Editing a minibinder against a Rhizobium GFA family protein

The starting design is a 71-residue minibinder that rests its first and third helices on a GFA family protein from Rhizobium.

Target: MEGVDEDRGSCRCGQVTLKVKSRPLMTMACHCKGCQRMTASAYSLSALFPDDCVEITGLVPVIGGMHGELRHHFCPQCLSWIFTRAEMMGPLINIRATMLDSTAELAPFIETCVAEKLPWVTVPARHSYAQFPLMEDFPKLMGEFAETCA

Starting binder: GRRRRRRRVRRRIKMFEEIMKRVMKKIAKKAAKSGGDDGDDEEVAAFMMKDKKYSRALMRKALRLLKELMS

Predicted complex (target, then binder):
Amino acid sequence: MEGVDEDRGSCRCGQVTLKVKSRPLMTMACHCKGCQRMTASAYSLSALFPDDCVEITGLVPVIGGMHGELRHHFCPQCLSWIFTRAEMMGPLINIRATMLDSTAELAPFIETCVAEKLPWVTVPARHSYAQFPLMEDFPKLMGEFAETCA
Amino acid sequence: GRRRRRRRVRRRIKMFEEIMKRVMKKIAKKAAKSGGDDGDDEEVAAFMMKDKKYSRALMRKALRLLKELMS
């Protein structure tokens, strides 16, 4: 509950480890088909952080998932999808929320690509988007999320 | 309390806005290079950031990249 300022985590096998030193900037459920396939599940649950607040140690992740400028990182041993970076978005890192020990505190605040959502899935997001928020929505969303102390 | 929370909120919003402005500028510089004019990339990018039509296109590209990152 109150340990949200720091958290630890790892991939499934434990050989890639994480330490985060801040609360996330946002938590998201993405329903797109790509995320369904990447996770073998109904959606991707992720948490966005400032990159300088995240330490990644252990085995060196491998890049996969083939997305233009995106670099999805996986444990080279267990193939857990752990985080995503993009050079153009340099100060940001998106972490798969279930790789963090405090996942129970990382309920999705927004859900995106709801147009592709499986019809039997319900997510407790505060905001739902058929595709993605508009750029002008983000100051309000970021502010609302920060106020919830999630 | 309330004052401390407002400060945190303002800092996070400002950080996000600065990041997205930086992303748009990088996209503009990349587009300026593709135009084949070596000497004026900074000036062309600055024009693109201020021009109504170009800045909208930059914003759409930046938003698409953000969507891919946040997936």

On the binder's first helix, Phe16 lies against target Phe138 and Met142. On the third, Leu66 meets target Met89, Phe132 and Phe138, while Leu69 and Met70 flank target Leu48. All structures and effects on binding here come from computation, not experiment. Each round edits the best binder design so far and is compared with it.

Round 1. What comes of valine 9 to leucine, isoleucine 19 to tryptophan and glutamate 68 to aspartate?

Prediction: The calculation disfavors them. Trp19 hydrogen-bonds to the backbone of target Met89 but gives up Pro91. Leu9 leaves target Gly143 and Ala146 for Lys140, and binder Arg12 loses its hydrogen bonds to the target backbone, suggesting a shifted first helix.

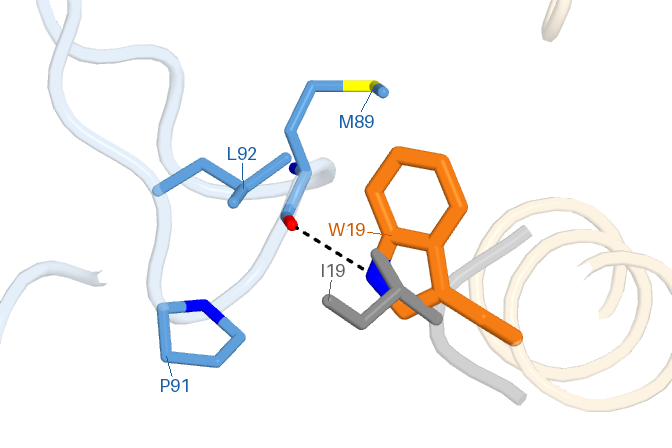
Isoleucine 19 to tryptophan near target Met89, Pro91 and Leu92, with the old side chain gray, the new orange and target residues blue. Only one of the repeated predictions is pictured each time, with dashes for its possible hydrogen bonds; only those that persist from model to model count as bonds in the text.

Round 2. How do valine 23 to threonine and leucine 66 to proline fare?

Prediction: They underperform badly in silico. No reliable bound arrangement emerges. Both original residues touch target Met89; threonine adds polarity there, and proline probably disrupts the third helix.

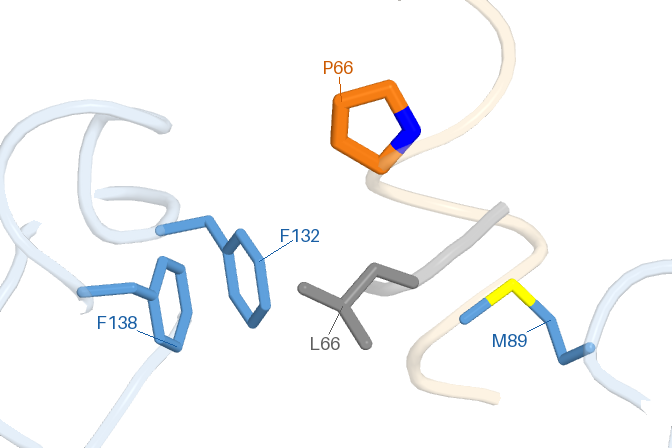
Leucine 66 to proline, overlaid on the earlier pose, with target Met89, Phe132 and Phe138.

Round 3. What about valine 9 to histidine and leucine 69 to valine?

Prediction: The pair is far inferior by the score. His9 gains hydrogen bonds to target Gly143 and Glu147, but the shorter Val69 loses target Leu48, Thr84, Arg85 and Leu92, likely leaving that pocket underfilled.

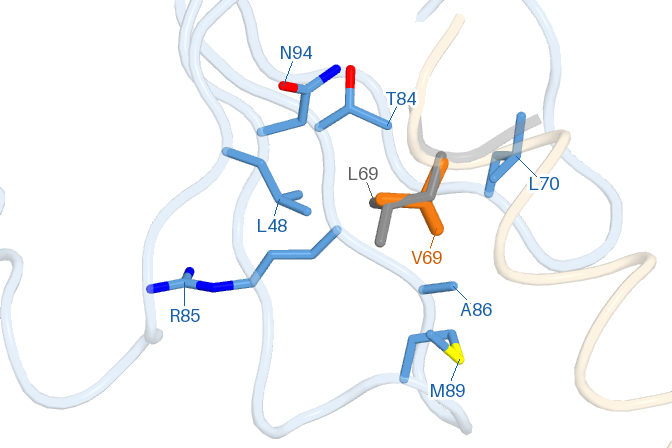
Leucine 69 to valine among target Leu48, Thr84, Arg85 and Met89.

Round 4. What follows from isoleucine 13 to valine, alanine 62 to leucine and leucine 66 to lysine?

Prediction: Binding is predicted to be severely impaired. The model cannot place the binder with confidence. Lys66 would bring charge against target Phe132 and Phe138, a plausible cause, though Leu62 also adds bulk near target Met135 and Val13 offers less to target Pro139.

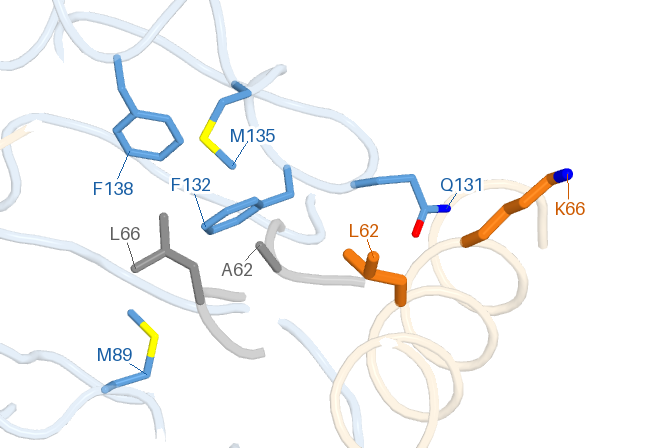
Leucine 66 to lysine and alanine 62 to leucine, overlaid on the earlier pose, with target Met89, Phe132, Met135 and Phe138.

Round 5. And arginine 5 to phenylalanine with isoleucine 19 to lysine?

Prediction: This variant underperforms in silico. Phe5 settles against target Glu147 and Ala150. Lys19 keeps target Pro91 and Leu92, but its charge may suit these nonpolar neighbors poorly.

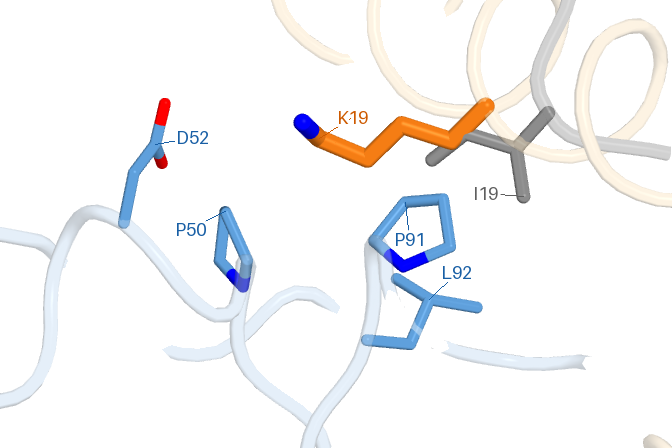
Isoleucine 19 to lysine beside target Pro50, Asp52, Pro91 and Leu92.

Round 6. What do arginine 22 to leucine and methionine 59 to glutamate do?

Prediction: They are favored by the calculation, and both carry forward in the new best design so far. Arg22 only grazes target Pro91, and Leu22 makes no lasting contact. Glu59 keeps target Met135 but sits near the like-charged Glu136. The contacts do not explain the gain.

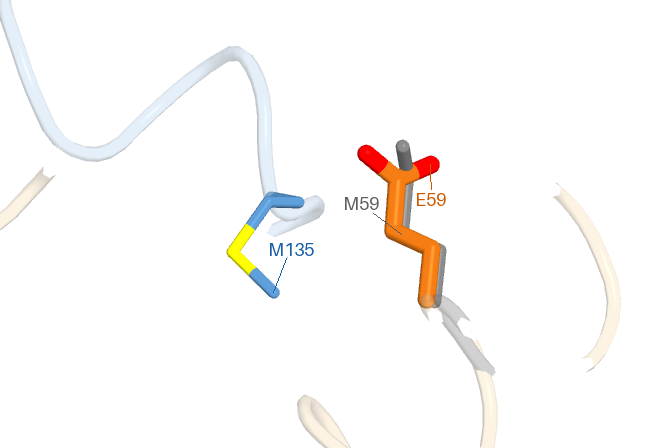
Methionine 59 to glutamate beside target Met135.

Round 7. How does the binder take arginine 5 to leucine, lysine 26 to proline and serine 71 to glutamate?

Prediction: It underperforms by a wide margin in silico. Leu5 loses target Ala150. Pro26 drops a hydrogen bond to the backbone of target Glu87 and may kink the helix. Glu71 adds contacts with target Cys32 and Cys35, but a charge may be unwelcome among these cysteines.

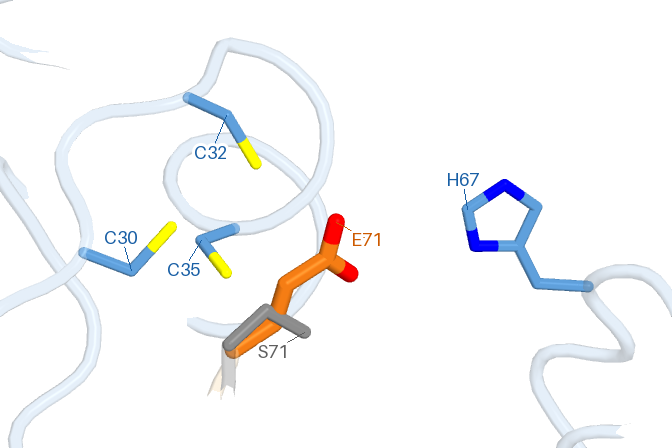
Serine 71 to glutamate near target Cys30, Cys32, Cys35 and His67.

Round 8. What if serine 71 to glutamate comes with alanine 62 to asparagine?

Prediction: The calculation strongly disfavors the pair. It yields no trustworthy complex. Suspicion falls again on Glu71, though Asn62, a polar residue beside target Met135 and a poor helix former, could share the blame.

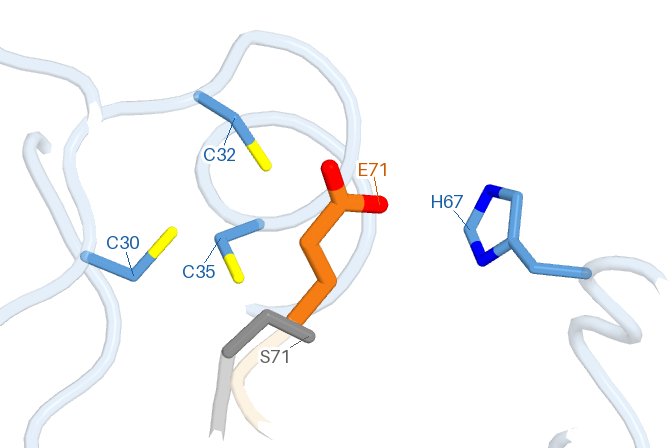
Serine 71 to glutamate with target Cys30, Cys32, Cys35 and His67.

Round 9. Where do leucine 66 to isoleucine and lysine 67 to glutamine lead?

Prediction: The result is much inferior by the score. Gln67 still touches target Phe132, but Ile66 trades target Met89, Phe132 and Phe138 for Leu92 alone. Isoleucine branches closer to the backbone than leucine, so shape seems to matter as well as hydrophobicity.

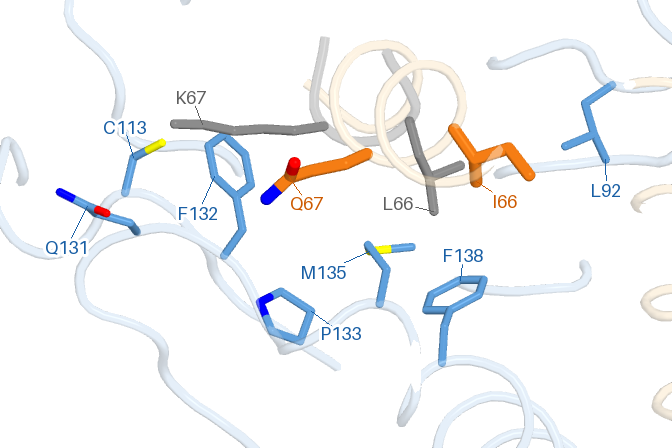
Leucine 66 to isoleucine and lysine 67 to glutamine near target Leu92, Phe132 and Phe138.

Round 10. What is the effect of valine 9 to tyrosine and methionine 70 to leucine?

Prediction: They are predicted to impair binding greatly. Tyr9 exchanges target Ala146 for Glu144, Leu70 no longer reaches target Met26, and binder Arg12 loses its hydrogen bonds to the target backbone. Methionine's flexible reach may fit better.

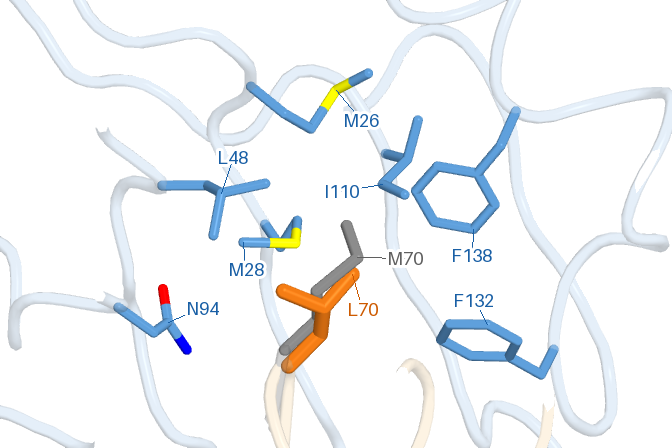
Methionine 70 to leucine among target Met26, Met28, Leu48, Phe132 and Phe138.

Round 11. How about lysine 26 to tyrosine and leucine 63 to alanine?

Prediction: These edits are disfavored by the calculation. Tyr26 keeps target Met88 but loses the hydrogen bond to Glu87. Little Ala63 retains target Met135 while releasing Phe132 and Leu134. Either loss could matter.

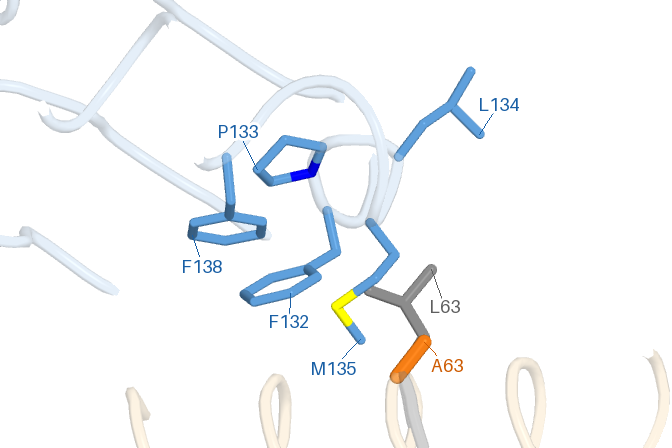
Leucine 63 to alanine beside target Phe132, Leu134 and Met135.

Round 12. What happens with valine 9 to alanine, phenylalanine 16 to leucine and leucine 66 to isoleucine?

Prediction: The trio is far inferior by the score. Its position on the target is uncertain. Ala9 and Leu16 shrink side chains facing target Ala146 and Met142, respectively, and Ile66 may again fit poorly.

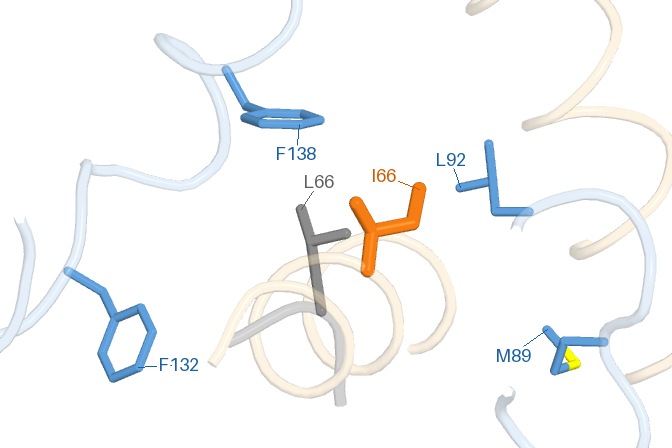
Leucine 66 to isoleucine with target Met89, Leu92, Phe132 and Phe138.

Round 13. And methionine 15 to isoleucine, methionine 20 to arginine and glutamate 68 to phenylalanine?

Prediction: Together they underperform heavily in silico. No dependable binding geometry appears. Arg20 would put charge between target Met89 and Met135, a possible cause, but the edits facing target Pro50 and Leu70 cannot be excluded.

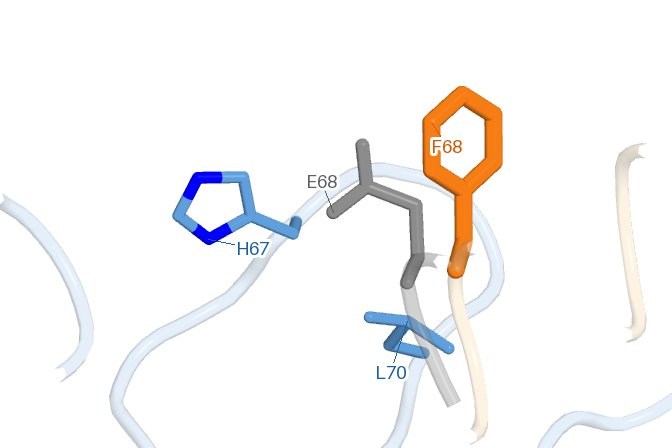
Glutamate 68 to phenylalanine near target His67 and Leu70.

Round 14. What results from glutamate 17 to alanine, alanine 62 to valine and leucine 65 to phenylalanine?

Prediction: The set is predicted to impair binding. Ala17 gives up a faint contact with target Pro139, while Val62 gains a firmer one with Met135. Phe65 swaps target Glu69 and Met89 for Leu70 and Ala86, so added bulk may merely rearrange the packing.

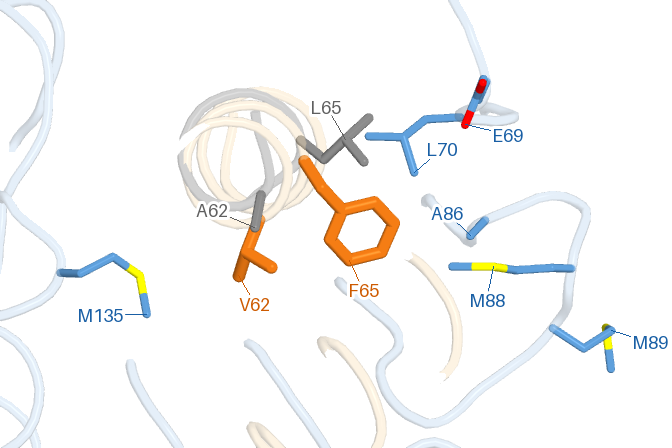
Leucine 65 to phenylalanine and alanine 62 to valine near target Leu70, Ala86, Met88 and Met135.

Round 15. How do arginine 12 to alanine, glutamate 68 to arginine and leucine 69 to tyrosine compare?

Prediction: They are strongly disfavored by the calculation. The binder finds no convincing placement. Ala12 cannot make arginine's hydrogen bonds to target Arg23 and Pro24, Arg68 reverses a charge, and Tyr69 would push a hydroxyl into a largely nonpolar pocket.

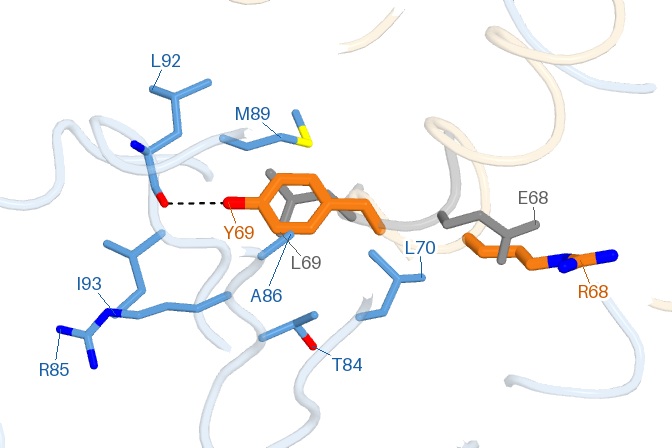
Leucine 69 to tyrosine and glutamate 68 to arginine near target Leu70, Thr84, Met89 and Leu92.

Round 16. What about lysine 67 to aspartate, glutamate 68 to tryptophan and serine 71 to glutamine?

Prediction: This design is inferior by the score. The edited residues keep their target partners: Phe132, Leu70 and Cys30, respectively. However, binder Leu63 and Leu66 both lose target Phe132, which may explain the decline.

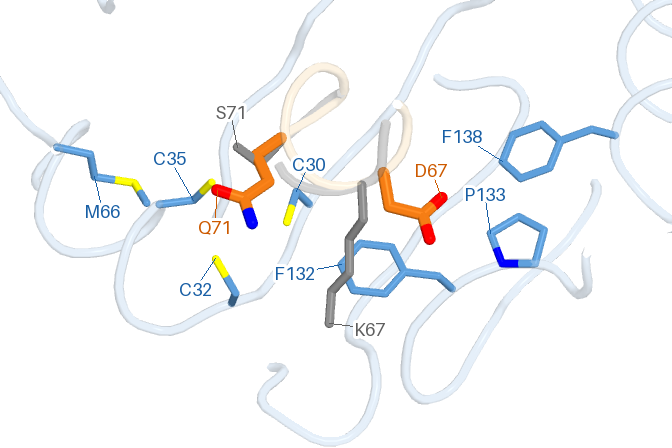
Serine 71 to glutamine and lysine 67 to aspartate near target Cys30, Cys32, Cys35 and Phe132.

Round 17. What comes of arginine 5 to tyrosine, isoleucine 19 to threonine and leucine 69 to phenylalanine?

Prediction: They outperform in silico, and all three are kept. Tyr5 hydrogen-bonds to the backbone of target Ala146, and Thr19 adds target Met89. Phe69 retains leucine's partners and gains target Leu70, Ala86 and Ile93. A fuller pocket is a plausible reason, though no edit is tested alone.

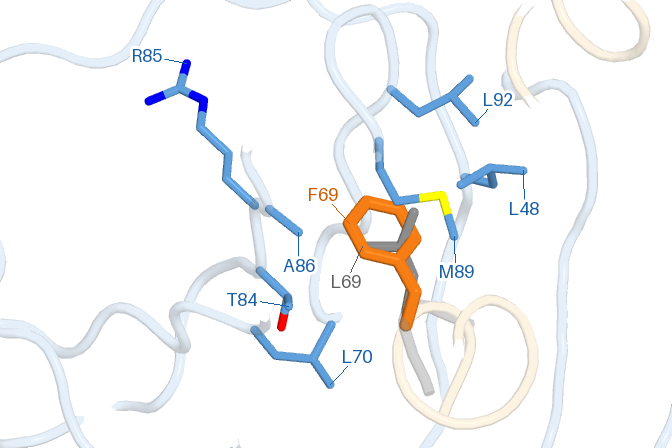
Leucine 69 to phenylalanine among target Leu48, Leu70, Ala86, Met89 and Leu92.

The best design overall combines the edits of rounds 6 and 17. It is superior to the start by the score, with a confidently modelled interface.

Final binder: GRRRYRRRVRRRIKMFEETMKLVMKKIAKKAAKSGGDDGDDEEVAAFMMKDKKYSRALERKALRLLKEFMS

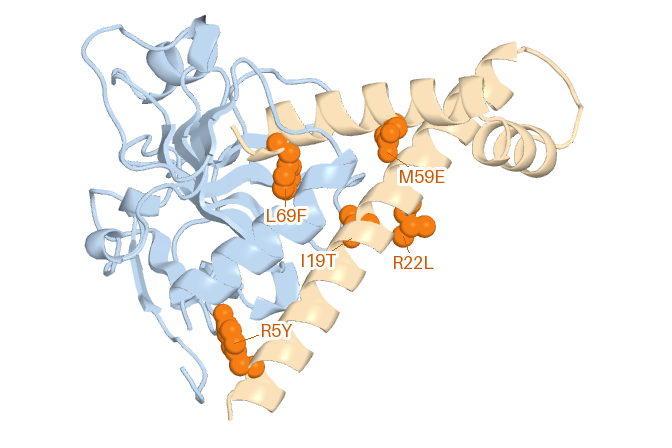
The whole final complex, with the target pale blue, the binder pale orange and side chains that differ from the start as orange spheres.

What does this target want from a binder? With every edit tested in company, the lessons are inferences. The predictions favor a hydrophobic core on the binder's third helix: leucines at 63, 65 and 66 over the target patch of Met89, Phe132, Met135 and Phe138, phenylalanine filling the pocket at 69, and methionine at 70. A small serine at 71 suits the target's cysteines, while its backbone hydrogen-bonds to target Asn94 and Arg96.

On the first helix, they favor keeping nonpolar Val9, Phe16 and Met20, a compact residue at 19, and Arg12 and Lys26 for hydrogen bonds to the target backbone. They argue against proline within the helices, charge at 19, 20, 66 or 71, isoleucine at 66, and valine or tyrosine at 69.